# Side-chain substitutions in a minibinder for a deazaflavin-dependent oxidoreductase

The starting design is an 81-residue minibinder that lays its third helix across a nitroreductase family deazaflavin-dependent oxidoreductase from Pseudomonadota.

Target: MIFLLRSPLHGLWSDSLMLITFKGRKSGKNFTTPVRYIQTDGTVRCFTGSENQWWRNLRGGANVVLRIRGKDRPYKAVAIDTNPEEVKKWLAYYLELFPQDAAYHDIKLNKDKAPLEGDLERASHEAIAVVADLPGGSHGDDD

Starting binder: MTQEEIDEVLRRLMEALLRDFPGLGEALVKSLTYDGPTRTFIVTTKSGKKLRIRVEHDDPKDAFTFVLIKMAALLVDLADN

In silico complex, binder last:
């Protein structure tokens, strides 16, 4: 995954993929995983299924390193697992950009490549949104 | 490329990723196999757990990305447990 994004193959995936590096809560080791992301006004968002464990390291906030378009930068990231309305909003926007990623959430698309509403509603309760901002971001109160 | 050829490339890349992560894949993963009829990659851990990654995408870039992301999350989960 790190190797793949640094190899000649990175051109196939790298524009919409990032690497997220975080500290594992059980081992204290750093781990890196690739995810597809969206970025709006400096805020980076990605999604994962609740069945994965890595997002739990970001519950309550954590310092992470994001490798985006070949550059590593520190971010503060938080996993959102308690707000399905916010998850639904951003997941819907994400799937407008990347309808091929509906399969990660068992969401079927209609003929116009839009999520079936029932599937999107269900997925908003099962998906985890990870929200990352640069330190000292737009809000200014990163206590 | 045919779907079978694409899936074999995915399997070989996943095997290479396991070798490229010697403290992670070699320590945690016993085998990676592929069931062509179901388009499913099967990760067998050294503890005997079997994890299944079914590929549904026809587009080779989407299929490859799906397996990569799923496998990476799996490996991290195994390594931190």
């Amino acid at each position: 995954m790190i190797f793949l994004l640094r190899s000649p193959l990175h051109g196939l995936w790298s524009d919409s993929l990032m690497l997220i590096t975080f500290k594992g809560r059980k081992s204290g080791k750093n781990f890196t995983t690739p995810v597809r992301y969206i970025q709006t006004d400096g805020t980076v968002r990605c999604f994962t299924g609740s069945e994965n464990q890595w997002w739990r390291n970001l519950r309550g906030g954590a310092n992470v390193v994001l490798r985006i378009r070949g550059k590593d930068r520190p971010y503060k990231a938080v996993a959102i697992d308690t707000n399905p309305e916010e998850v639904k909003k951003w997941l819907a926007y994400y799937l407008e950009l990347f309808p091929q990623d509906a399969a990660y959430h068992d969401i079927k698309l209609n003929k116009d490549k839009a999520p079936l509403e029932g599937d999107l509603e269900r997925a908003s309760h099962e998906a985890i949104a990870v929200v990352a901002d640069l330190p000292g971001g737009s809000h200014g109160d990163d206590d | 490329m045919t779907q079978e050829e694409i899936d074999e490339v995915l399997r070989r890349l996943m095997e290479a990723l396991l070798r490229d992560f010697p403290g992670l894949g070699e320590a945690l993963v016993k085998s990676l196999t592929y069931d062509g009829p179901t388009r499913t990659f099967i990760v067998t851990t050294k503890s005997g757990k079997k994890l299944r990654i079914r590929v549904e995408h026809d587009d080779p870039k989407d299929a490859f990305t799906f397996v990569l992301i799923k496998m990476a999350a799996l490996l991290v989960d195994l390594a931190d447990n």

The helix begins near the target's L12, W13 and Q100, crosses P34 and Y104, and ends by F22 and F31. The binder's tail then meets the target's G24–S27 loop. All structures and binding changes here are computed predictions, not laboratory observations. Each variant is built on and compared with the incumbent, the best design so far.

## 1. A72->F

The binder's A72, in helix 3, rests on the target's P34. Is A72->F likely to make the binder stickier?

Yes, likely stickier, and the variant becomes the incumbent. F72 meets the same proline, probably covering more of it, since aromatic rings stack well on proline. The binder's T65 gains a backbone hydrogen bond with the target's Y104, while binder K70 loses its salt bridge to target E51.

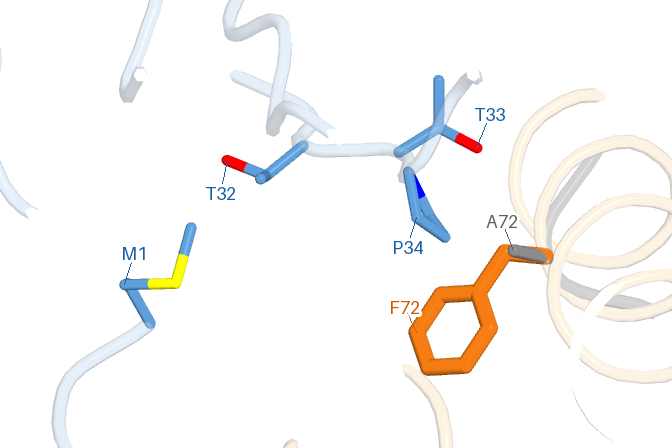
A72->F beside the target's T32, T33 and P34, with the old side chain gray, the new one orange and target residues blue. Throughout, dashed lines are the polar contacts of just the one model drawn; the text follows the consensus of the predictions, so the two can differ.

## 2. H57->N

The binder's loop residue H57 hydrogen-bonds to the backbone of the target's Q100. With H57->N, is predicted binding stronger or weaker?

Neither; about equal. Asparagine makes the same bond, so the histidine ring seems unnecessary. The incumbent stays.

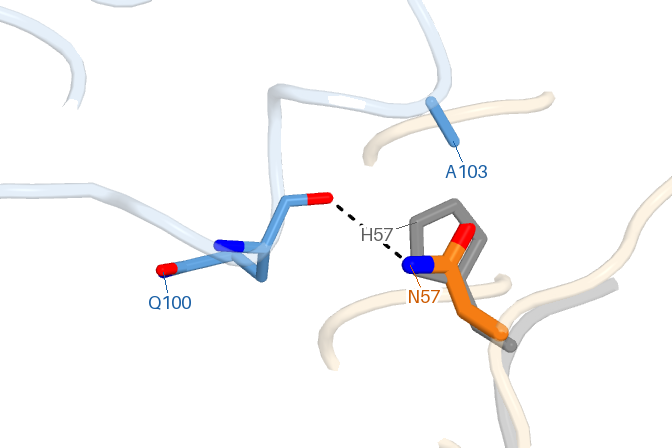
H57->N near the target's Q100 and A103.

## 3. F66->S, V76->I and D80->E

In helix 3, F66 lies against the target's A103 and Y104, and V76 against its F22 and F31. The binder's D80 hydrogen-bonds to the target's R25 and S27. Are these three substitutions worth making?

Probably not; binding is predicted to fall, so none is kept. I76 adds the target's T33 and E80 still holds the loop, but S66 has no lasting contact. Losing the ring against Y104 is a plausible cause, though it is not tested alone.

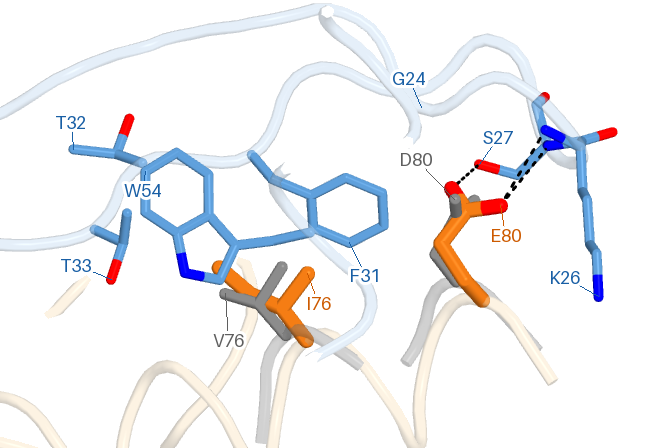
D80->E and V76->I among the target's G24, K26, S27, F31 and T33.

## 4. K61->L, F64->Y and V76->E

Along helix 3, K61 touches the target's L12 and S14, F64 its L12, and V76 its F22 and F31. Is predicted binding preserved, improved or reduced by this trio?

Greatly reduced, and the incumbent stands. L61 moves to the target's W13, and Y64 loses steady contact. E76 hydrogen-bonds to the backbone of target W54 but puts a charge against aromatic rings. Shedding that carboxylate's water may be costly, although the other substitutions could contribute.

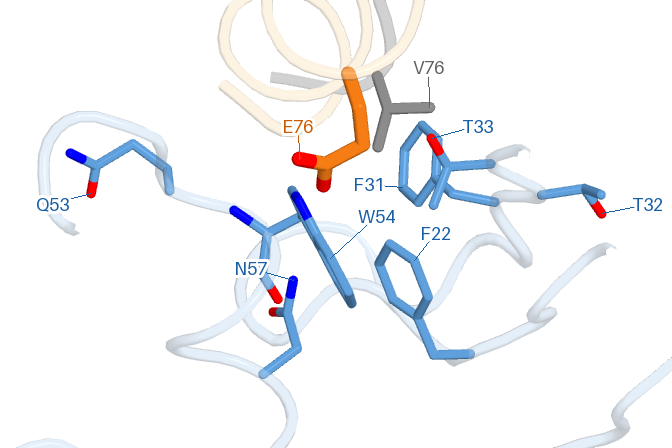
V76->E beside the target's F22, F31 and W54.

## 5. K61->E

This variant reverses the charge of the binder's K61, which lies against the target's L12 and S14. Any binding penalty?

None is predicted, and no bonus either. E61 only grazes S14, suggesting that the lysine's contacts contribute little. The incumbent keeps K61.

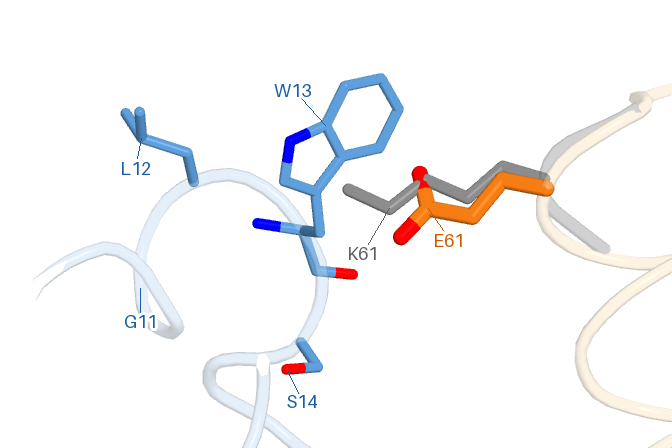
K61->E near the target's L12, W13 and S14.

## 6. L10->M, F64->N and D77->K

L10, in helix 1, brushes the target's L12, which the binder's F64 also contacts. D77, in helix 3, hydrogen-bonds to the backbone of the target's Q53 and W54. Do these substitutions strengthen the binder's hold?

No, predicted binding gets much weaker, and they are dropped. M10 and N64 make no steady contact, and K77 touches Q53 without the hydrogen bonds. A carboxylate can accept bonds from backbone NH groups and lysine cannot, which may explain part of the combined loss.

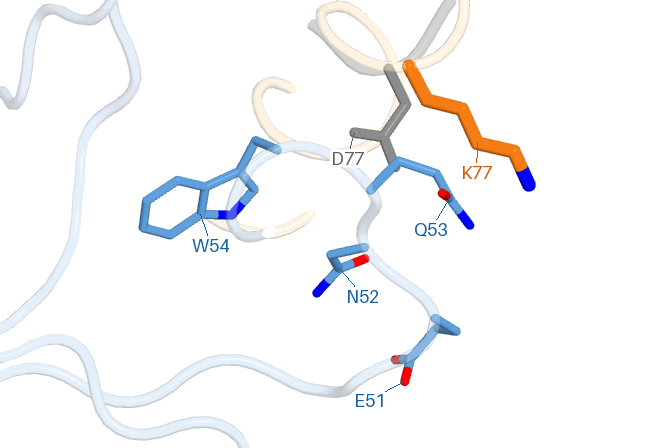
D77->K beside the target's N52, Q53 and W54.

## 7. V76->T

The binder's V76 sits against the target's F22 and F31. Is V76->T likely to make it stickier?

No, likely unchanged, so valine stays. Threonine has a similar branched shape and meets both rings. The site apparently tolerates a small, uncharged polar group.

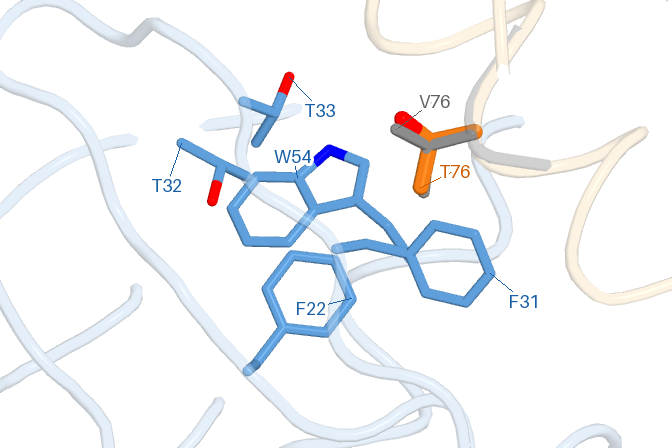
V76->T beside the target's F22 and F31.

## 8. D20->I, F21->D and V76->I

D20, in helix 1, skims the target's F3, and the neighboring loop residue F21 has no regular partner. V76 contacts the target's F22 and F31. Pick the word for this variant's predicted binding: stronger or weaker?

Stronger, and all three substitutions enter the incumbent. I20 meets the target's L5, W13, T32 and P34, I76 extends to its T33, and D21 has no steady contact yet. Added nonpolar packing may help, but no single substitution can be credited.

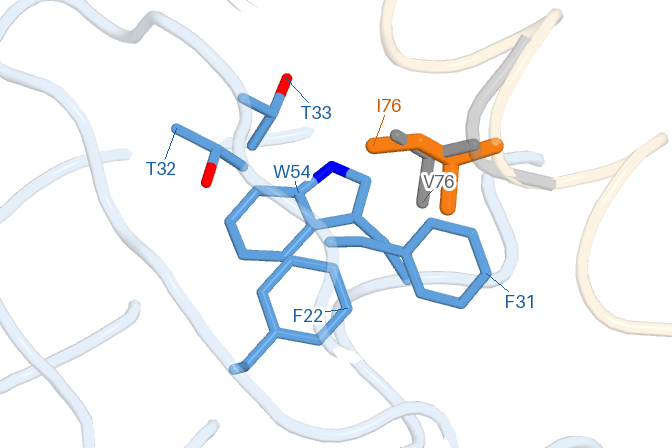
V76->I beside the target's F22, F31 and T33.

## 9. I76->A

The binder's I76 now spans the target's F22, F31 and T33. Is trimming it to alanine worth it?

Probably not; the model predicts a fall in binding, and isoleucine stays. A76 scarcely reaches F22. As valine and threonine both reach the two rings, this site seems to need more bulk than a methyl group.

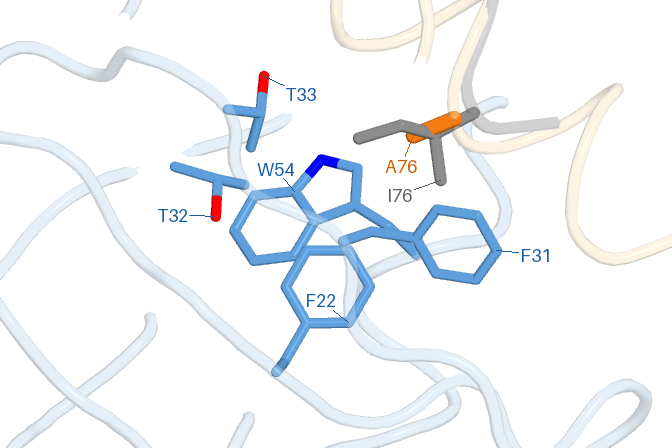
I76->A near the target's F22, F31 and T33.

## 10. I20->P

In helix 1, I20 touches the target's L5, W13, T32 and P34. Is binding expected to be preserved, improved or reduced following I20->P?

Preserved, with no change of incumbent. P20 makes no lasting contact, but the binder's R12, D21 and P22 pick up the target's L9, R67 and T32 respectively, D21 through a salt bridge. These contacts may compensate, or the isoleucine may matter less than its packing suggests.

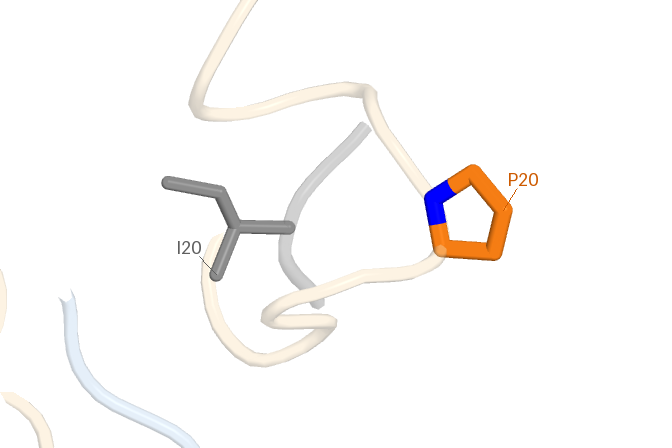
I20->P with the old binder laid onto the new pose and no target residue close enough to draw.

## 11. K46->I

K46 lies in a binder loop with no steady contact to the target. Any binding penalty from K46->I?

None; the prediction is a bonus, and this variant becomes the incumbent. I46 makes no steady contact either. Elsewhere, binder R12 gains target L12, and binder K61 gains target L12 and S14. The effect is presumably indirect, and the contacts do not explain how it arises.

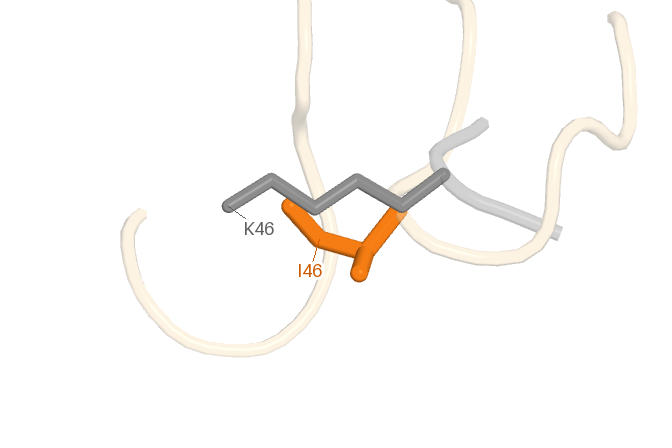
K46->I, with no target residue near enough to be shown.

## 12. D21->M

In the current incumbent, the binder's loop residue D21 hydrogen-bonds to the backbone of the target's T32. Does D21->M strengthen the hold?

No, binding is predicted to get far weaker, so aspartate stays. M21 finds no steady partner, and the binder's I20 loses the target's W13 and L19. The aspartate probably pins this loop to the target's strand, a job that nonpolar methionine cannot do.

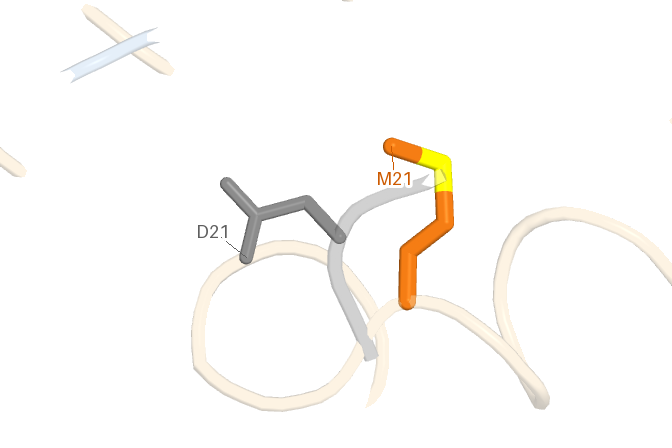
D21->M with the old binder superimposed on the new pose and no target residue within drawing range.

## 13. D80->N

In the binder's tail, D80 hydrogen-bonds to the backbone of the target's R25, K26 and S27, and to the S27 side chain. Is D80->N likely to make the binder stickier?

No, likely unchanged, and the incumbent stays. N80 only brushes K26 and S27. A loop offering backbone NH groups looks ideal for a carboxylate, yet these bonds appear dispensable, perhaps because bonds to water can replace them.

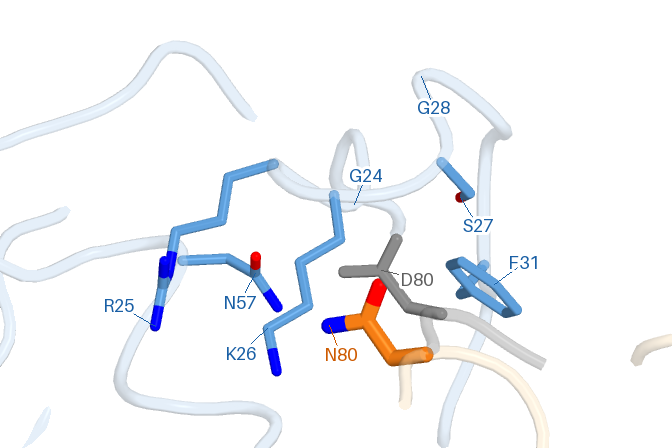
D80->N beside the target's R25, K26 and S27.

## 14. F64->Y

F64, in helix 3, leans on the target's L12. Is predicted binding stronger or weaker with F64->Y alone?

Neither; about equal, so F64 remains. Tyrosine keeps the L12 contact, and its hydroxyl gains nothing evident. This makes it a less likely culprit in variant 4, although the background differs.

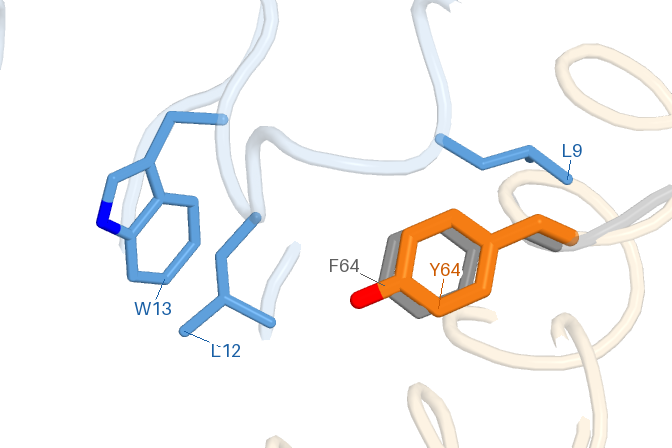
F64->Y near the target's L9, L12 and W13.

## 15. E4->Y

E4, early in helix 1, has no regular contact with the target. Is E4->Y worth it?

Not for binding; no change is expected, and it is not adopted. Y4 finds no steady partner either, so the ring probably has nothing to cover.

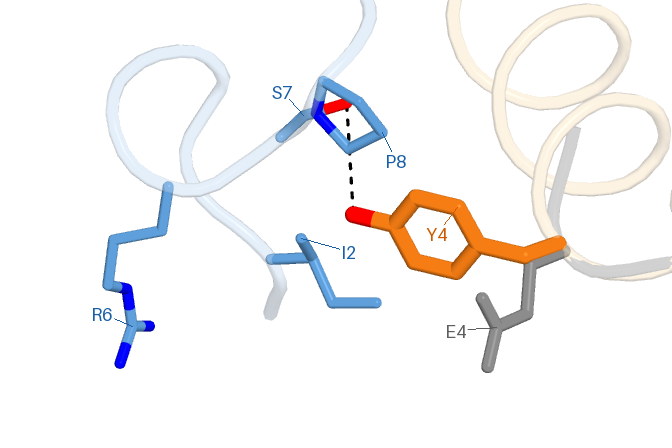
E4->Y with the target's I2, R6, S7 and P8.

## 16. I69->F

Midway along helix 3, I69 contacts the target's V35 and Y104. Is modelled binding preserved, improved or reduced following I69->F?

Preserved, and I69 stays. F69 additionally reaches the target's L17, P34 and R36, while the binder's T65 trades L17 for a hydrogen bond to R36. There is room for a ring, but it may largely take over surface that is already covered.

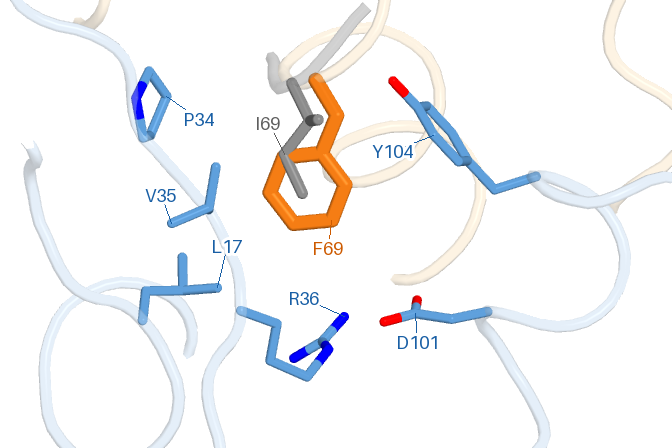
I69->F among the target's L17, P34, V35, R36 and Y104.

## 17. F66->P, F72->I and D80->G

The binder's F66 covers the target's A103 and Y104, F72 its T33 and P34, and D80 its G24–S27 loop. Any binding penalty from changing all three?

Yes, a penalty is predicted, and the incumbent stands. The pose shifts. I72 keeps its partners, but P66 hardly meets Y104 and G80 only skims the loop. Proline removes a ring and can distort a helix, making it a reasonable but unproven suspect.

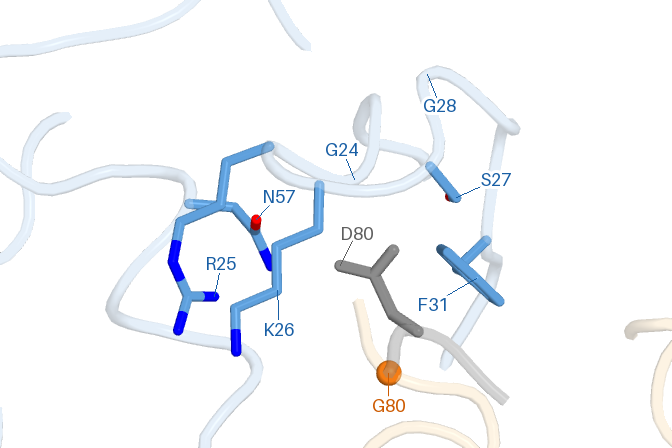
D80->G beside the target's R25, K26 and S27.

## 18. F64->L, L68->F and D77->E

In helix 3, F64 touches the target's L12, L68 touches its W13 and P34, and D77 hydrogen-bonds to its Q53 backbone. Do these substitutions strengthen the hold?

No, computed binding gets weaker, and none is kept. L64 retains L12, but F68 loses W13 and E77 loses the backbone bond. The binder's D21 also lets go of the target's T32. These swaps conserve chemistry, so shape and length may be responsible, though the blame cannot be divided.

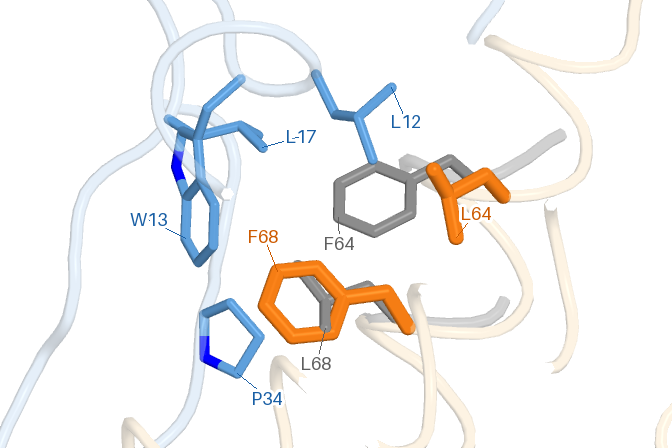
L68->F and F64->L near the target's L12, W13 and P34.

## 19. Q3->E, E5->D and K30->A

The binder's Q3 and E5, in helix 1, and K30, in its first strand, all lack steady contact with the target. Are these substitutions likely to make it stickier?

No, likely unchanged, and the incumbent stays. The new residues also remain off the interface, which probably explains why the added negative charge matters little.

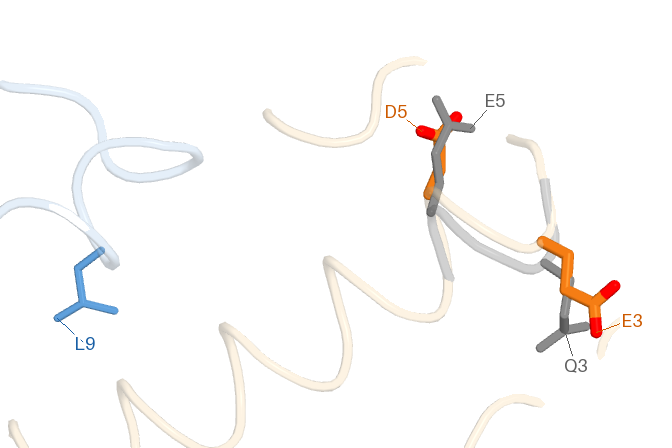
E5->D and Q3->E with the target's L9.

## The resulting design

The best design overall is variant 11, which carries D20->I, F21->D, K46->I, A72->F and V76->I. It is predicted to bind far better than the start, and its interface is modelled with confidence.

Final binder: MTQEEIDEVLRRLMEALLRIDPGLGEALVKSLTYDGPTRTFIVTTISGKKLRIRVEHDDPKDAFTFVLIKMFALLIDLADN

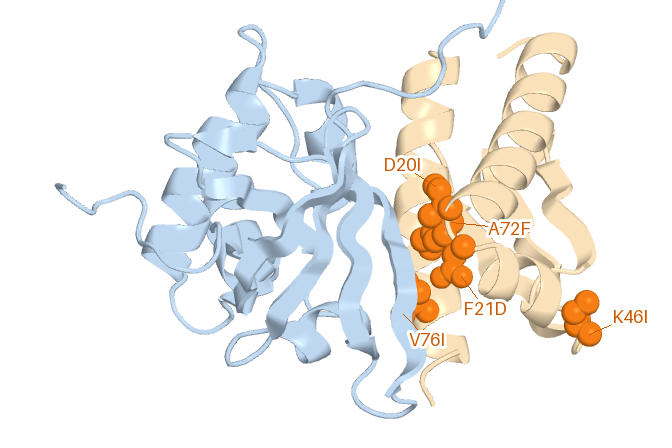
The whole final complex, with the target pale blue, the binder pale orange and side chains that differ from the start as orange spheres.

## What this target wants from a binder

The predictions favor a helix with a nonpolar face, supported by well-placed polar bonds. The clearest preferences are phenylalanine at binder position 72, over the target's P34, and a branched, uncharged residue at 76, against its F22 and F31. Isoleucine serves at 76 in the best design, and threonine matches valine. Aspartate at binder position 21 is strongly favored over methionine, probably for its bond to the target's T32 backbone. Isoleucine at binder position 46 helps for reasons that remain unclear.

The predictions also favor keeping the binder's F66 on the target's A103 and Y104, L68 on its W13 and P34, and D77 at its Q53 backbone. That evidence is weaker, because these residues change only alongside others. Binder positions 20, 57, 61, 64, 69 and 80 each tolerate the single substitution tried.

Alanine at 76 and methionine at 21 are disfavored outright, while a charge at 76, lysine at 77 and serine or proline at 66 call for caution. Extra contacts alone do not guarantee better predicted binding.